# Editing a minibinder against a phage head-tail adapter protein

The target is a phage head-tail adapter protein from a Chloroflexota bacterium, possibly just one domain of it.

Target sequence: MKSGMRLYIKKMIRTYGQSVKRKKRVKHEDNGEVYYTYTDEEPVRGQFSQLTALDQAVNRWGVPVEADYIGTFLPGTEIYEGDLLYIDNAWYEVVNIMYRRTSGEVDYIEVLLRKRK

The starting design is a helical minibinder of 77 residues: MERELRQMLKDVDNAKTVQDVVNVAKKYKQYLPEGIAYTLFRLLKMVITSIPDKKQALKDAKEAARHAANDSLDDLN

Predicted starting complex, target first:
């Protein structure tokens, strides 16, 4: 039986989301040395909001993480920690990611975003 | 729990503002499964930040809260 919440959150992400530029972070490991590069800009669609007191009242991230935005994506979206998103004329780093469920299956992906200097 | 969730539906129907719906969600949070409660507050945040027309925002807020209550009632069966 499908969940009305599951369908509704997807509808809201589709309706009120926006396409933003994304650079994927790529890890390289050569002989014990680790370094990172970024891919070319590619579009990714999500819903983005500045963090507010309402978000703090229900925040379930478990670890205090300083962040400026919260992003919400449809399941199956390729978005990972370290990726960069261009929002409101600035680049933001994905500093945390959660796979949210209402009834057992992943219904949406949620990320915390911190402005990159 | 069923009684409280059906009362939640009545309180949602009587809400006159999005803030009223937020307050209803807070009042009944403990009767909602954790994933449903969290998702409801995420939906209410989306409504507040993304929908400038106040009548449409209230409609969508109520719809989200009704889904939360009804899904929670369905989980009791």
């Amino acid at each position: 039986m499908k969940s009305g919440m599951r369908l509704y959150i997807k509808k809201m992400i589709r309706t009120y989301g926006q396409s933003v530029k994304r650079k994927k972070r790529v890890k390289h490991e050569d002989n014990g040395e680790v370094y990172y590069t970024y891919t070319d800009e590619e579009p990714v669609r999500g819903q983005f909001s500045q963090l507010t007191a309402l978000d703090q009242a229900v925040n379930r991230w478990g670890v205090p993480v300083e962040a400026d935005y919260i992003g919400t994506f449809l399941p199956g979206t390729e978005i990972y920690e370290g990726d960069l998103l261009y929002i409101d004329n600035a680049w933001y780093e994905v500093v945390n990611i959660m796979y949210r469920r209402t009834s057992g299956e992943v219904d949406y992906i949620e990320v915390l975003l911190r402005k990159r200097k | 729990m069923e009684r409280e969730l059906r009362q939640m539906l009545k309180d949602v129907d009587n809400a006159k503002t999005v803030q009223d719906v937020v307050n209803v969600a807070k009042k009944y949070k403990q009767y909602l499964p954790e994933g449903i409660a969290y998702t409801l507050f995420r939906l209410l945040k989306m409504v507040i930040t993304s929908i400038p027309d106040k009548k449409q925002a209230l409609k969508d807020a109520k719809e989200a809260a009704r889904h939360a209550a009804n899904d929670s009632l369905d989980d009791l069966n």

Binder helix 3 lies across the target's helical M5, Y8, I9 and M12 and reaches strand residues including Q47, T72 and E110. Helix 4 runs alongside, meeting target S3, G4, M5, Y8 and Y16.

All structures and effects on binding described here come from computer prediction, not laboratory measurement. A script chooses the edits, and each variant is built on and compared with the template, the best design so far.

## 1. What do F41R, K45Q and M46R do?

On binder helix 3, F41 rests against target L54 and V58. K45 forms a salt bridge with target D55, and M46 sits among target I9, M12, Q47 and T72.

Prediction: The variant is expected to reduce affinity. R41 finds no lasting partner and Q45 only grazes D55. R46 hydrogen-bonds to Q47 and T72 but leaves I9. Those polar gains probably cannot repay the lost hydrophobic packing.

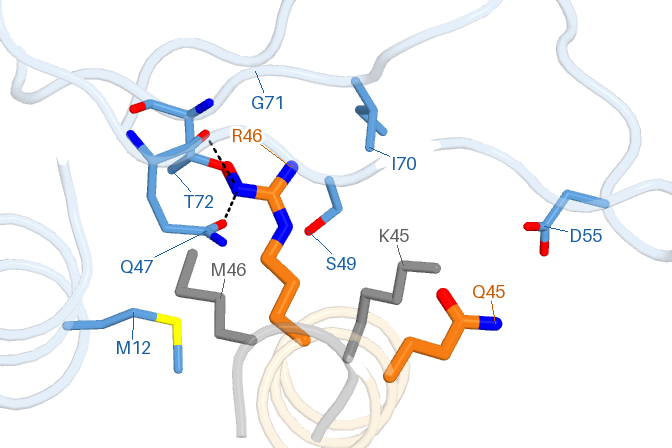
M46R and K45Q near target M12, Q47, D55 and T72, with old side chains in gray, new ones in orange and target residues in blue. Only one of the repeated predictions is pictured each time, with dashes for its possible hydrogen bonds; a bond that most other predictions lack is treated as absent in the text.

## 2. How does the design take L43Y, M46L and E63I?

Binder L43 nestles among target M5, Y8, I9 and M12, beside M46. On helix 4, E63 leans on target Y8.

Prediction: Binding is predicted to weaken sharply. The model cannot place the binder reliably, so there are no contacts to interpret. Tyrosine may be too bulky for L43's niche, but that is a guess.

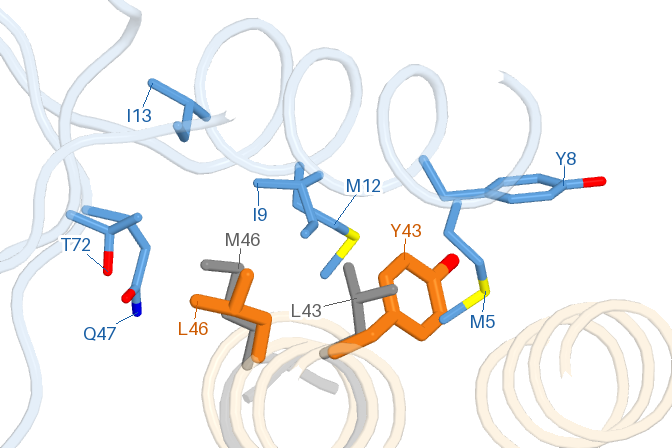
M46L and L43Y with target M5, Y8, I9 and M12.

## 3. What comes of M46V and E63Y?

Binder M46 spans from target I9 and M12 to Q47 and T72, while E63 touches only target Y8.

Prediction: This pair underperforms in silico. Y63 keeps the Y8 contact, but V46 reaches only M12 and Q47. The short, branched valine likely leaves space that methionine fills.

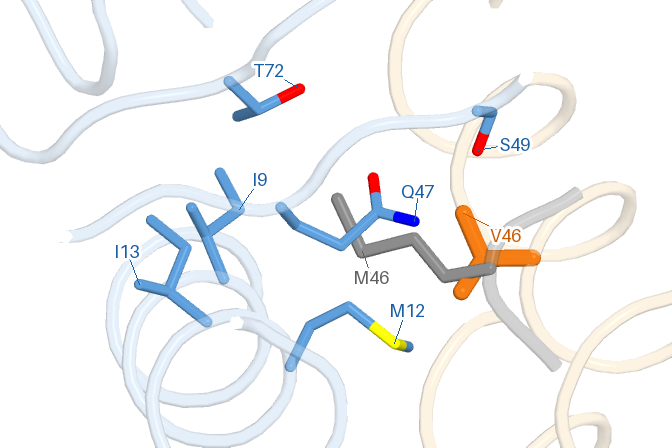
M46V with target I9, M12, Q47 and T72.

## 4. What about T39K, F41Y and R42N?

Binder T39 fits against target M5, I9 and T102 and hydrogen-bonds to Y108. F41 covers target L54 and V58, and R42 makes salt bridges with target D55 and E110.

Prediction: A large reduction in affinity is expected. New bonds do form: K39 pairs with target D107, Y41 bonds to D55, and N42 to Y108 and E110. However, R42's salt bridges and T39's hydrogen bond disappear, and the substitutes may suit this site less well.

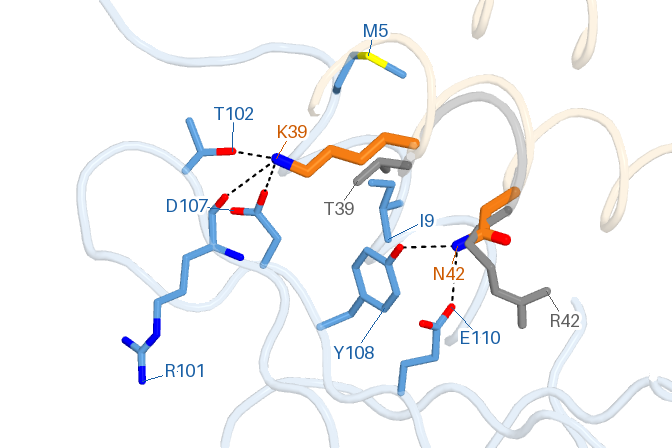
T39K and R42N with target M5, I9, D107, Y108 and E110.

## 5. Where do Y38F, E63R and A64D lead?

Binder Y38 hydrogen-bonds to target R100 and E110. E63 and A64, on helix 4, both lie against target Y8.

Prediction: The variant underperforms badly in silico. Without a hydroxyl, F38 loses both bonds. R63 brings positive charge close to target K11, and D64 makes only faint contact with M5 and Y8. Any of these could contribute.

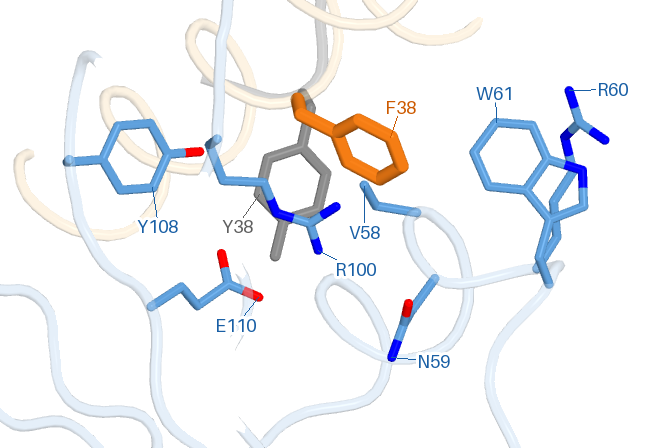
Y38F with target V58, R60, R100 and E110.

## 6. What happens with K45Y and S50P?

Besides pairing with target D55, binder K45 touches target S49 and bonds to T52 and the Q50 backbone. Binder S50, late in helix 3, touches target Y16 and hydrogen-bonds to Q47.

Prediction: These edits are predicted to weaken binding. Y45 retains only S49 and Q50. P50 stays against Y16 but drops the Q47 bond, and binder M46 slips off target I9. Proline may also distort the end of the helix.

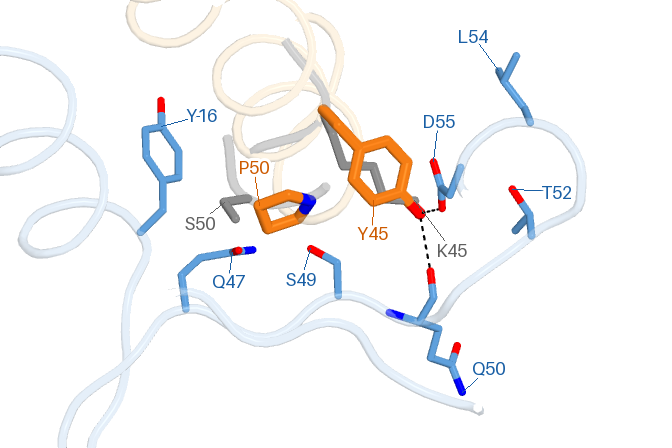
K45Y and S50P with target Y16, Q47, S49 and D55.

## 7. How do S50Y and H67F fare?

Binder S50 meets target Y16 and Q47, and H67, on helix 4, lies over target G4, M5 and Y8.

Prediction: Affinity is expected to stay about the same, and the template is unchanged. Y50 keeps a hydrogen bond to Q47 and adds one to the target F48 backbone. F67 covers the same residues as histidine. Both rings seem to preserve the existing roles.

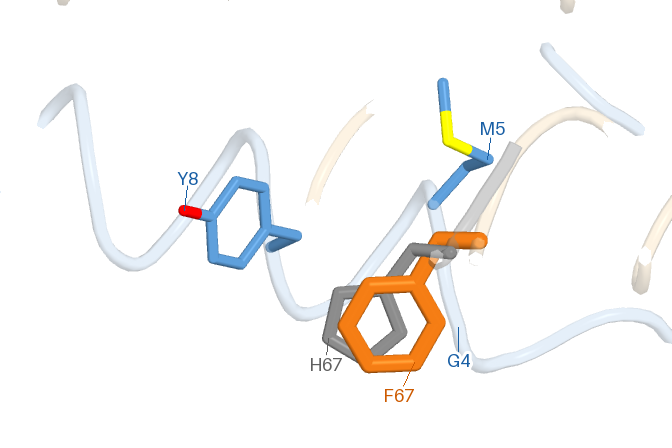
H67F with target G4, M5 and Y8.

## 8. What follows from K29E and D60E?

K29, on binder helix 2, only brushes target A57 and V58. D60, on helix 4, hydrogen-bonds to target Y8 and Y16.

Prediction: The pair is expected to enhance affinity and becomes the template. E29 forms a salt bridge with target R60. E60 keeps aspartate's hydrogen bonds and now also presses against target M12 and Y16, plausibly thanks to its extra methylene. Either edit could be responsible.

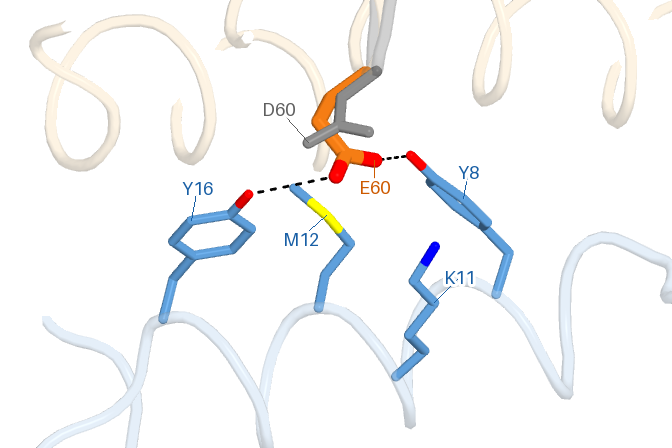
D60E with target Y8, K11, M12 and Y16.

## 9. What is the effect of K26R, G35K and K45G?

Binder K26, on helix 2, has no lasting partner. On helix 3, G35 skims target R101 and T102, while K45 engages target S49, Q50 and D55.

Prediction: Binding is predicted to strengthen, and all three edits join the template. R26 reaches target A57 and K35 lies along R101. G45 gives up the salt bridge, but binder V22 and I48 now meet target V58, and binder T49 meets L54. Removing the lysine may let this hydrophobic stretch settle closer, though no edit is tested alone.

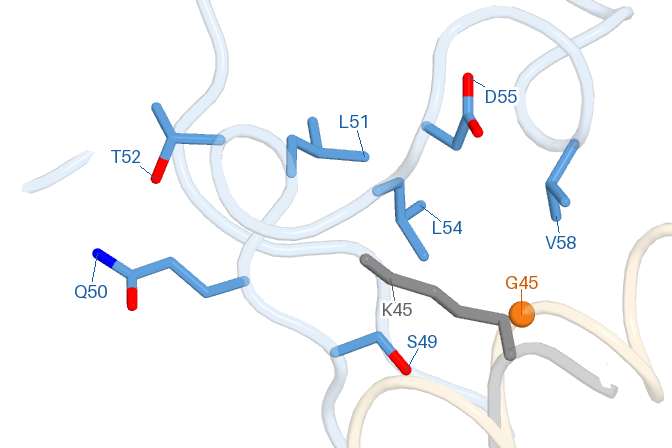
K45G with target S49, L54, D55 and V58.

## 10. What do L43I and D75A change?

Binder L43 contacts target M5, Y8, I9 and M12. D75, on helix 4, makes no consistent target contact.

Prediction: The variant performs much like the template in silico and is not kept. I43 loses M5 but holds the rest, and A75 stays clear of the target. The niche apparently accepts another aliphatic side chain of the same size.

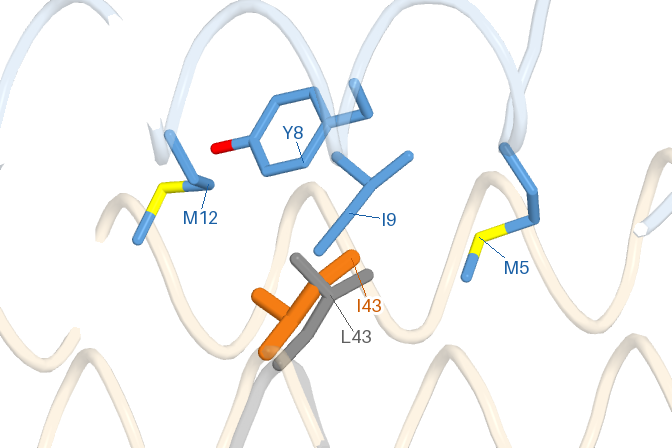
L43I with target M5, Y8, I9 and M12.

## 11. How do R26L and K35G play out?

Binder R26 rests on target A57, and K35 on target R101.

Prediction: Reduced affinity is expected. L26 has no stable partner, G35 hardly reaches R101, and binder R42 loses its hydrogen bond to target T72. Glycine may cost both packing and helix stability, although its share is not isolated.

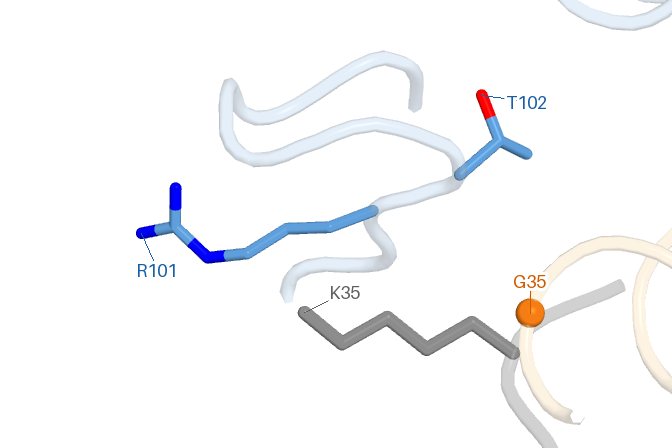
K35G with target R101 and T102.

## 12. What results from I36F, E60W and D71L?

Binder I36 touches target M5. E60 bonds to target Y8 and Y16 and pairs with K11. D71, on helix 4, hydrogen-bonds to target S3 and the backbone of G4 and M5.

Prediction: This variant is predicted to weaken binding greatly. F36 adds contact with target T102, W60 lies against K11, M12 and Y16, and L71 touches only G4. The polar bonds of both acids vanish, and hydrophobic bulk seems a poor replacement.

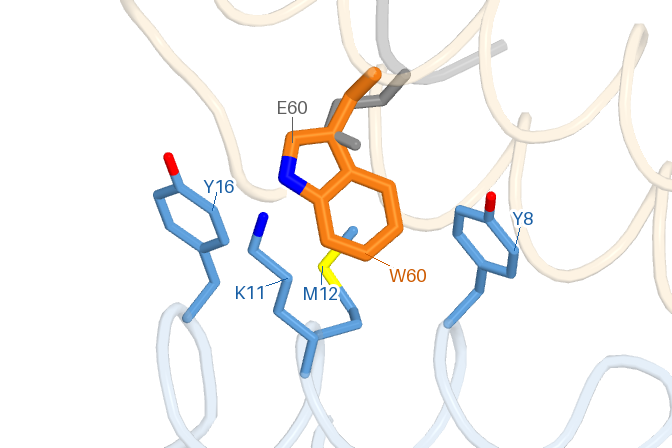
E60W with target Y8, K11, M12 and Y16.

## 13. What happens with L40R and M46R?

On binder helix 3, L40 only grazes target M5, while M46 fills the space between target I9, M12, Q47 and T72.

Prediction: The pair severely underperforms in silico. No dependable binding arrangement emerges, so contacts cannot explain it. Two positive charges near a hydrophobic patch may be hard to accommodate.

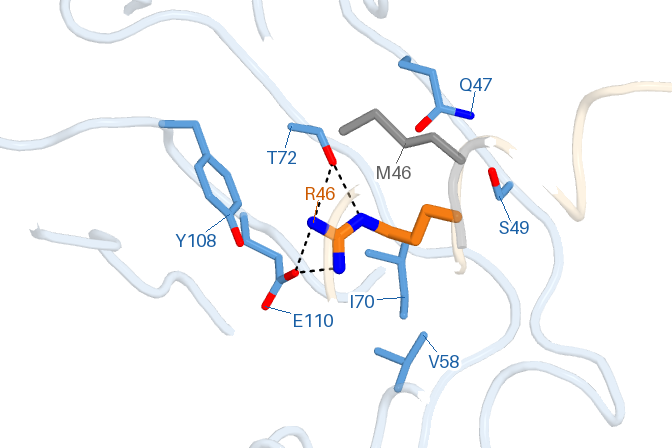
M46R with target Q47, S49, I70 and T72.

## 14. How does the design respond to R26Q, R42Q and M46F?

Binder R26 touches target A57. R42 lies against target I70, bonds to T72 and pairs with E110, while M46 reaches target I9, M12, Q47 and T72.

Prediction: Binding is predicted to weaken. Q26 loses contact, and Q42 meets target W61 and hydrogen-bonds to E110 without a salt bridge. F46 shifts toward target I13 and Y16, leaving I9 and T72. The lost charge pair and altered packing are both plausible causes.

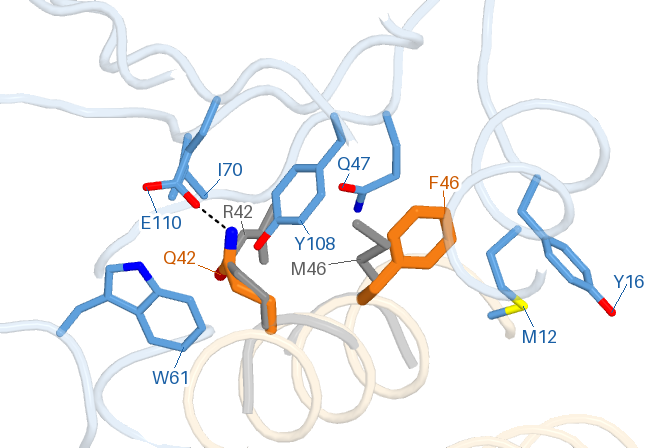
M46F and R42Q with target M12, Y16, Q47, W61 and E110.

## 15. What about L40Y, A68L and D71S?

Binder L40 skims target M5 and A68 sits against it. D71 bonds to target S3 and the G4 and M5 backbone.

Prediction: Affinity is expected to fall steeply. Y40 finds no partner, L68 still touches M5, and S71 loses the hydrogen bonds. Binder L43 and M46 also shed contacts. Losing the aspartate probably matters, and the larger leucine may push the helices apart.

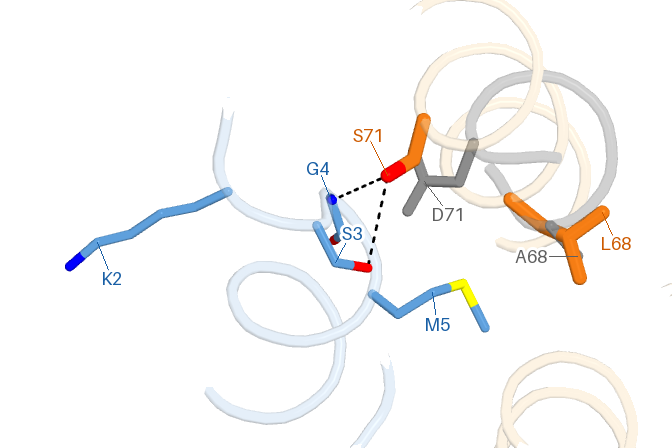
D71S and A68L with target S3, G4 and M5.

## 16. Where do Q19R, R26E and E29K lead?

All three sit on binder helix 2. Q19 brushes target D55, R26 touches A57, and E29 pairs with target R60.

Prediction: No clear change in affinity is expected, so the template stays. R19 just skims A57, while E26 and K29 have no lasting partners. Since even the salt bridge goes without evident cost, these contacts appear peripheral.

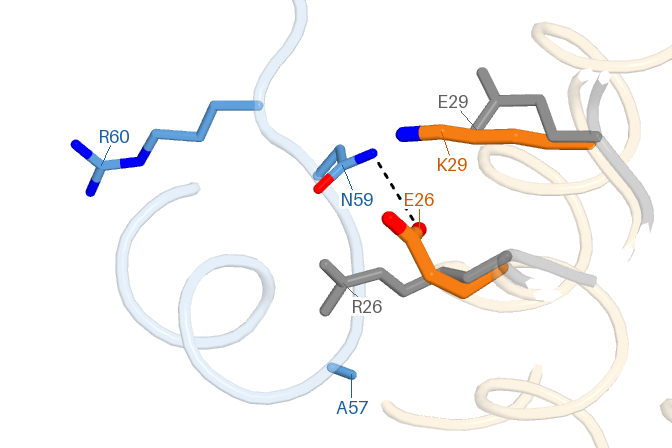
R26E and E29K with target A57, N59 and R60.

## 17. What comes of K35S, I48Q and D71F?

On binder helix 3, K35 lies along target R101 and I48 against V58. D71 hydrogen-bonds at the start of the target helix, around S3, G4 and M5.

Prediction: The variant underperforms by a wide margin in silico. S35 makes only slight contact, Q48 leaves V58, and F71 rests on target K2 with no hydrogen bonds. Aspartate likely caps the target helix by accepting bonds from exposed backbone NH groups, which phenylalanine cannot do.

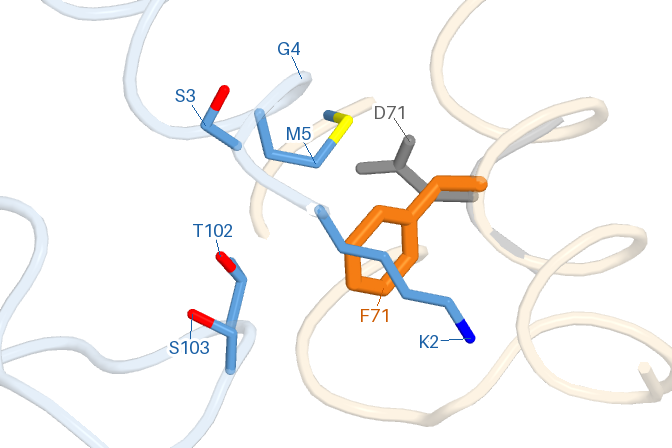
D71F with target K2, S3, G4 and M5.

## What this target wants from a binder

The best design is variant 9, which carries K26R, K29E, G35K, K45G and D60E. It is predicted to bind much more strongly than the starting design, with a confidently modelled interface.

Final sequence: MERELRQMLKDVDNAKTVQDVVNVARKYEQYLPEKIAYTLFRLLGMVITSIPDKKQALKEAKEAARHAANDSLDDLN

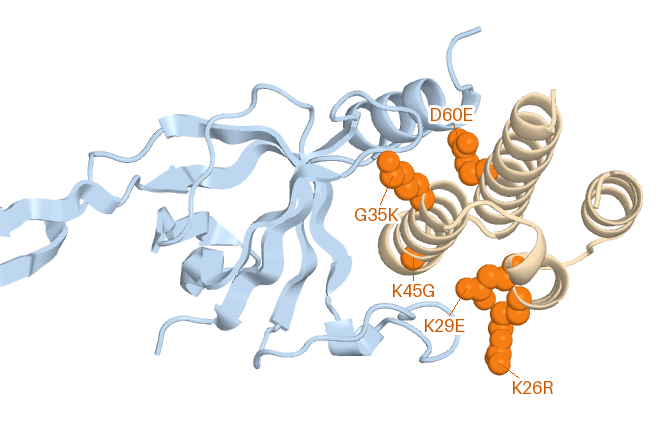
The whole final complex, with the target in pale blue, the binder in pale orange and side chains that differ from the start as orange spheres.

Every variant combines edits, so lessons about single positions are inferences. The predictions favor a snug hydrophobic center over target M5, Y8, I9 and M12, with leucine or isoleucine at binder position 43 and methionine at 46. Every variant replacing M46 fares worse.

Around that center, they favor specific polar partners. Binder Y38 bonds to target R100 and E110, T39 to Y108, and R42 to T72 and E110. On helix 4, glutamate at 60 serves target Y8, K11 and Y16, while aspartate at 71 meets the start of the target helix. Every variant replacing D71 fares far worse.

Near target V58, the favored combination is glycine at binder 45 with hydrophobic V22, F41 and I48, accompanied by lysine at 35 against target R101. Binder positions 19, 26 and 29 look flexible, and 50 and 67 tolerate aromatic rings.

The predictions argue against putting charge or extra bulk in the hydrophobic center, placing proline at binder 50, bringing positive charge near target K11, and trading the acids at binder 60 and 71 for hydrophobic side chains.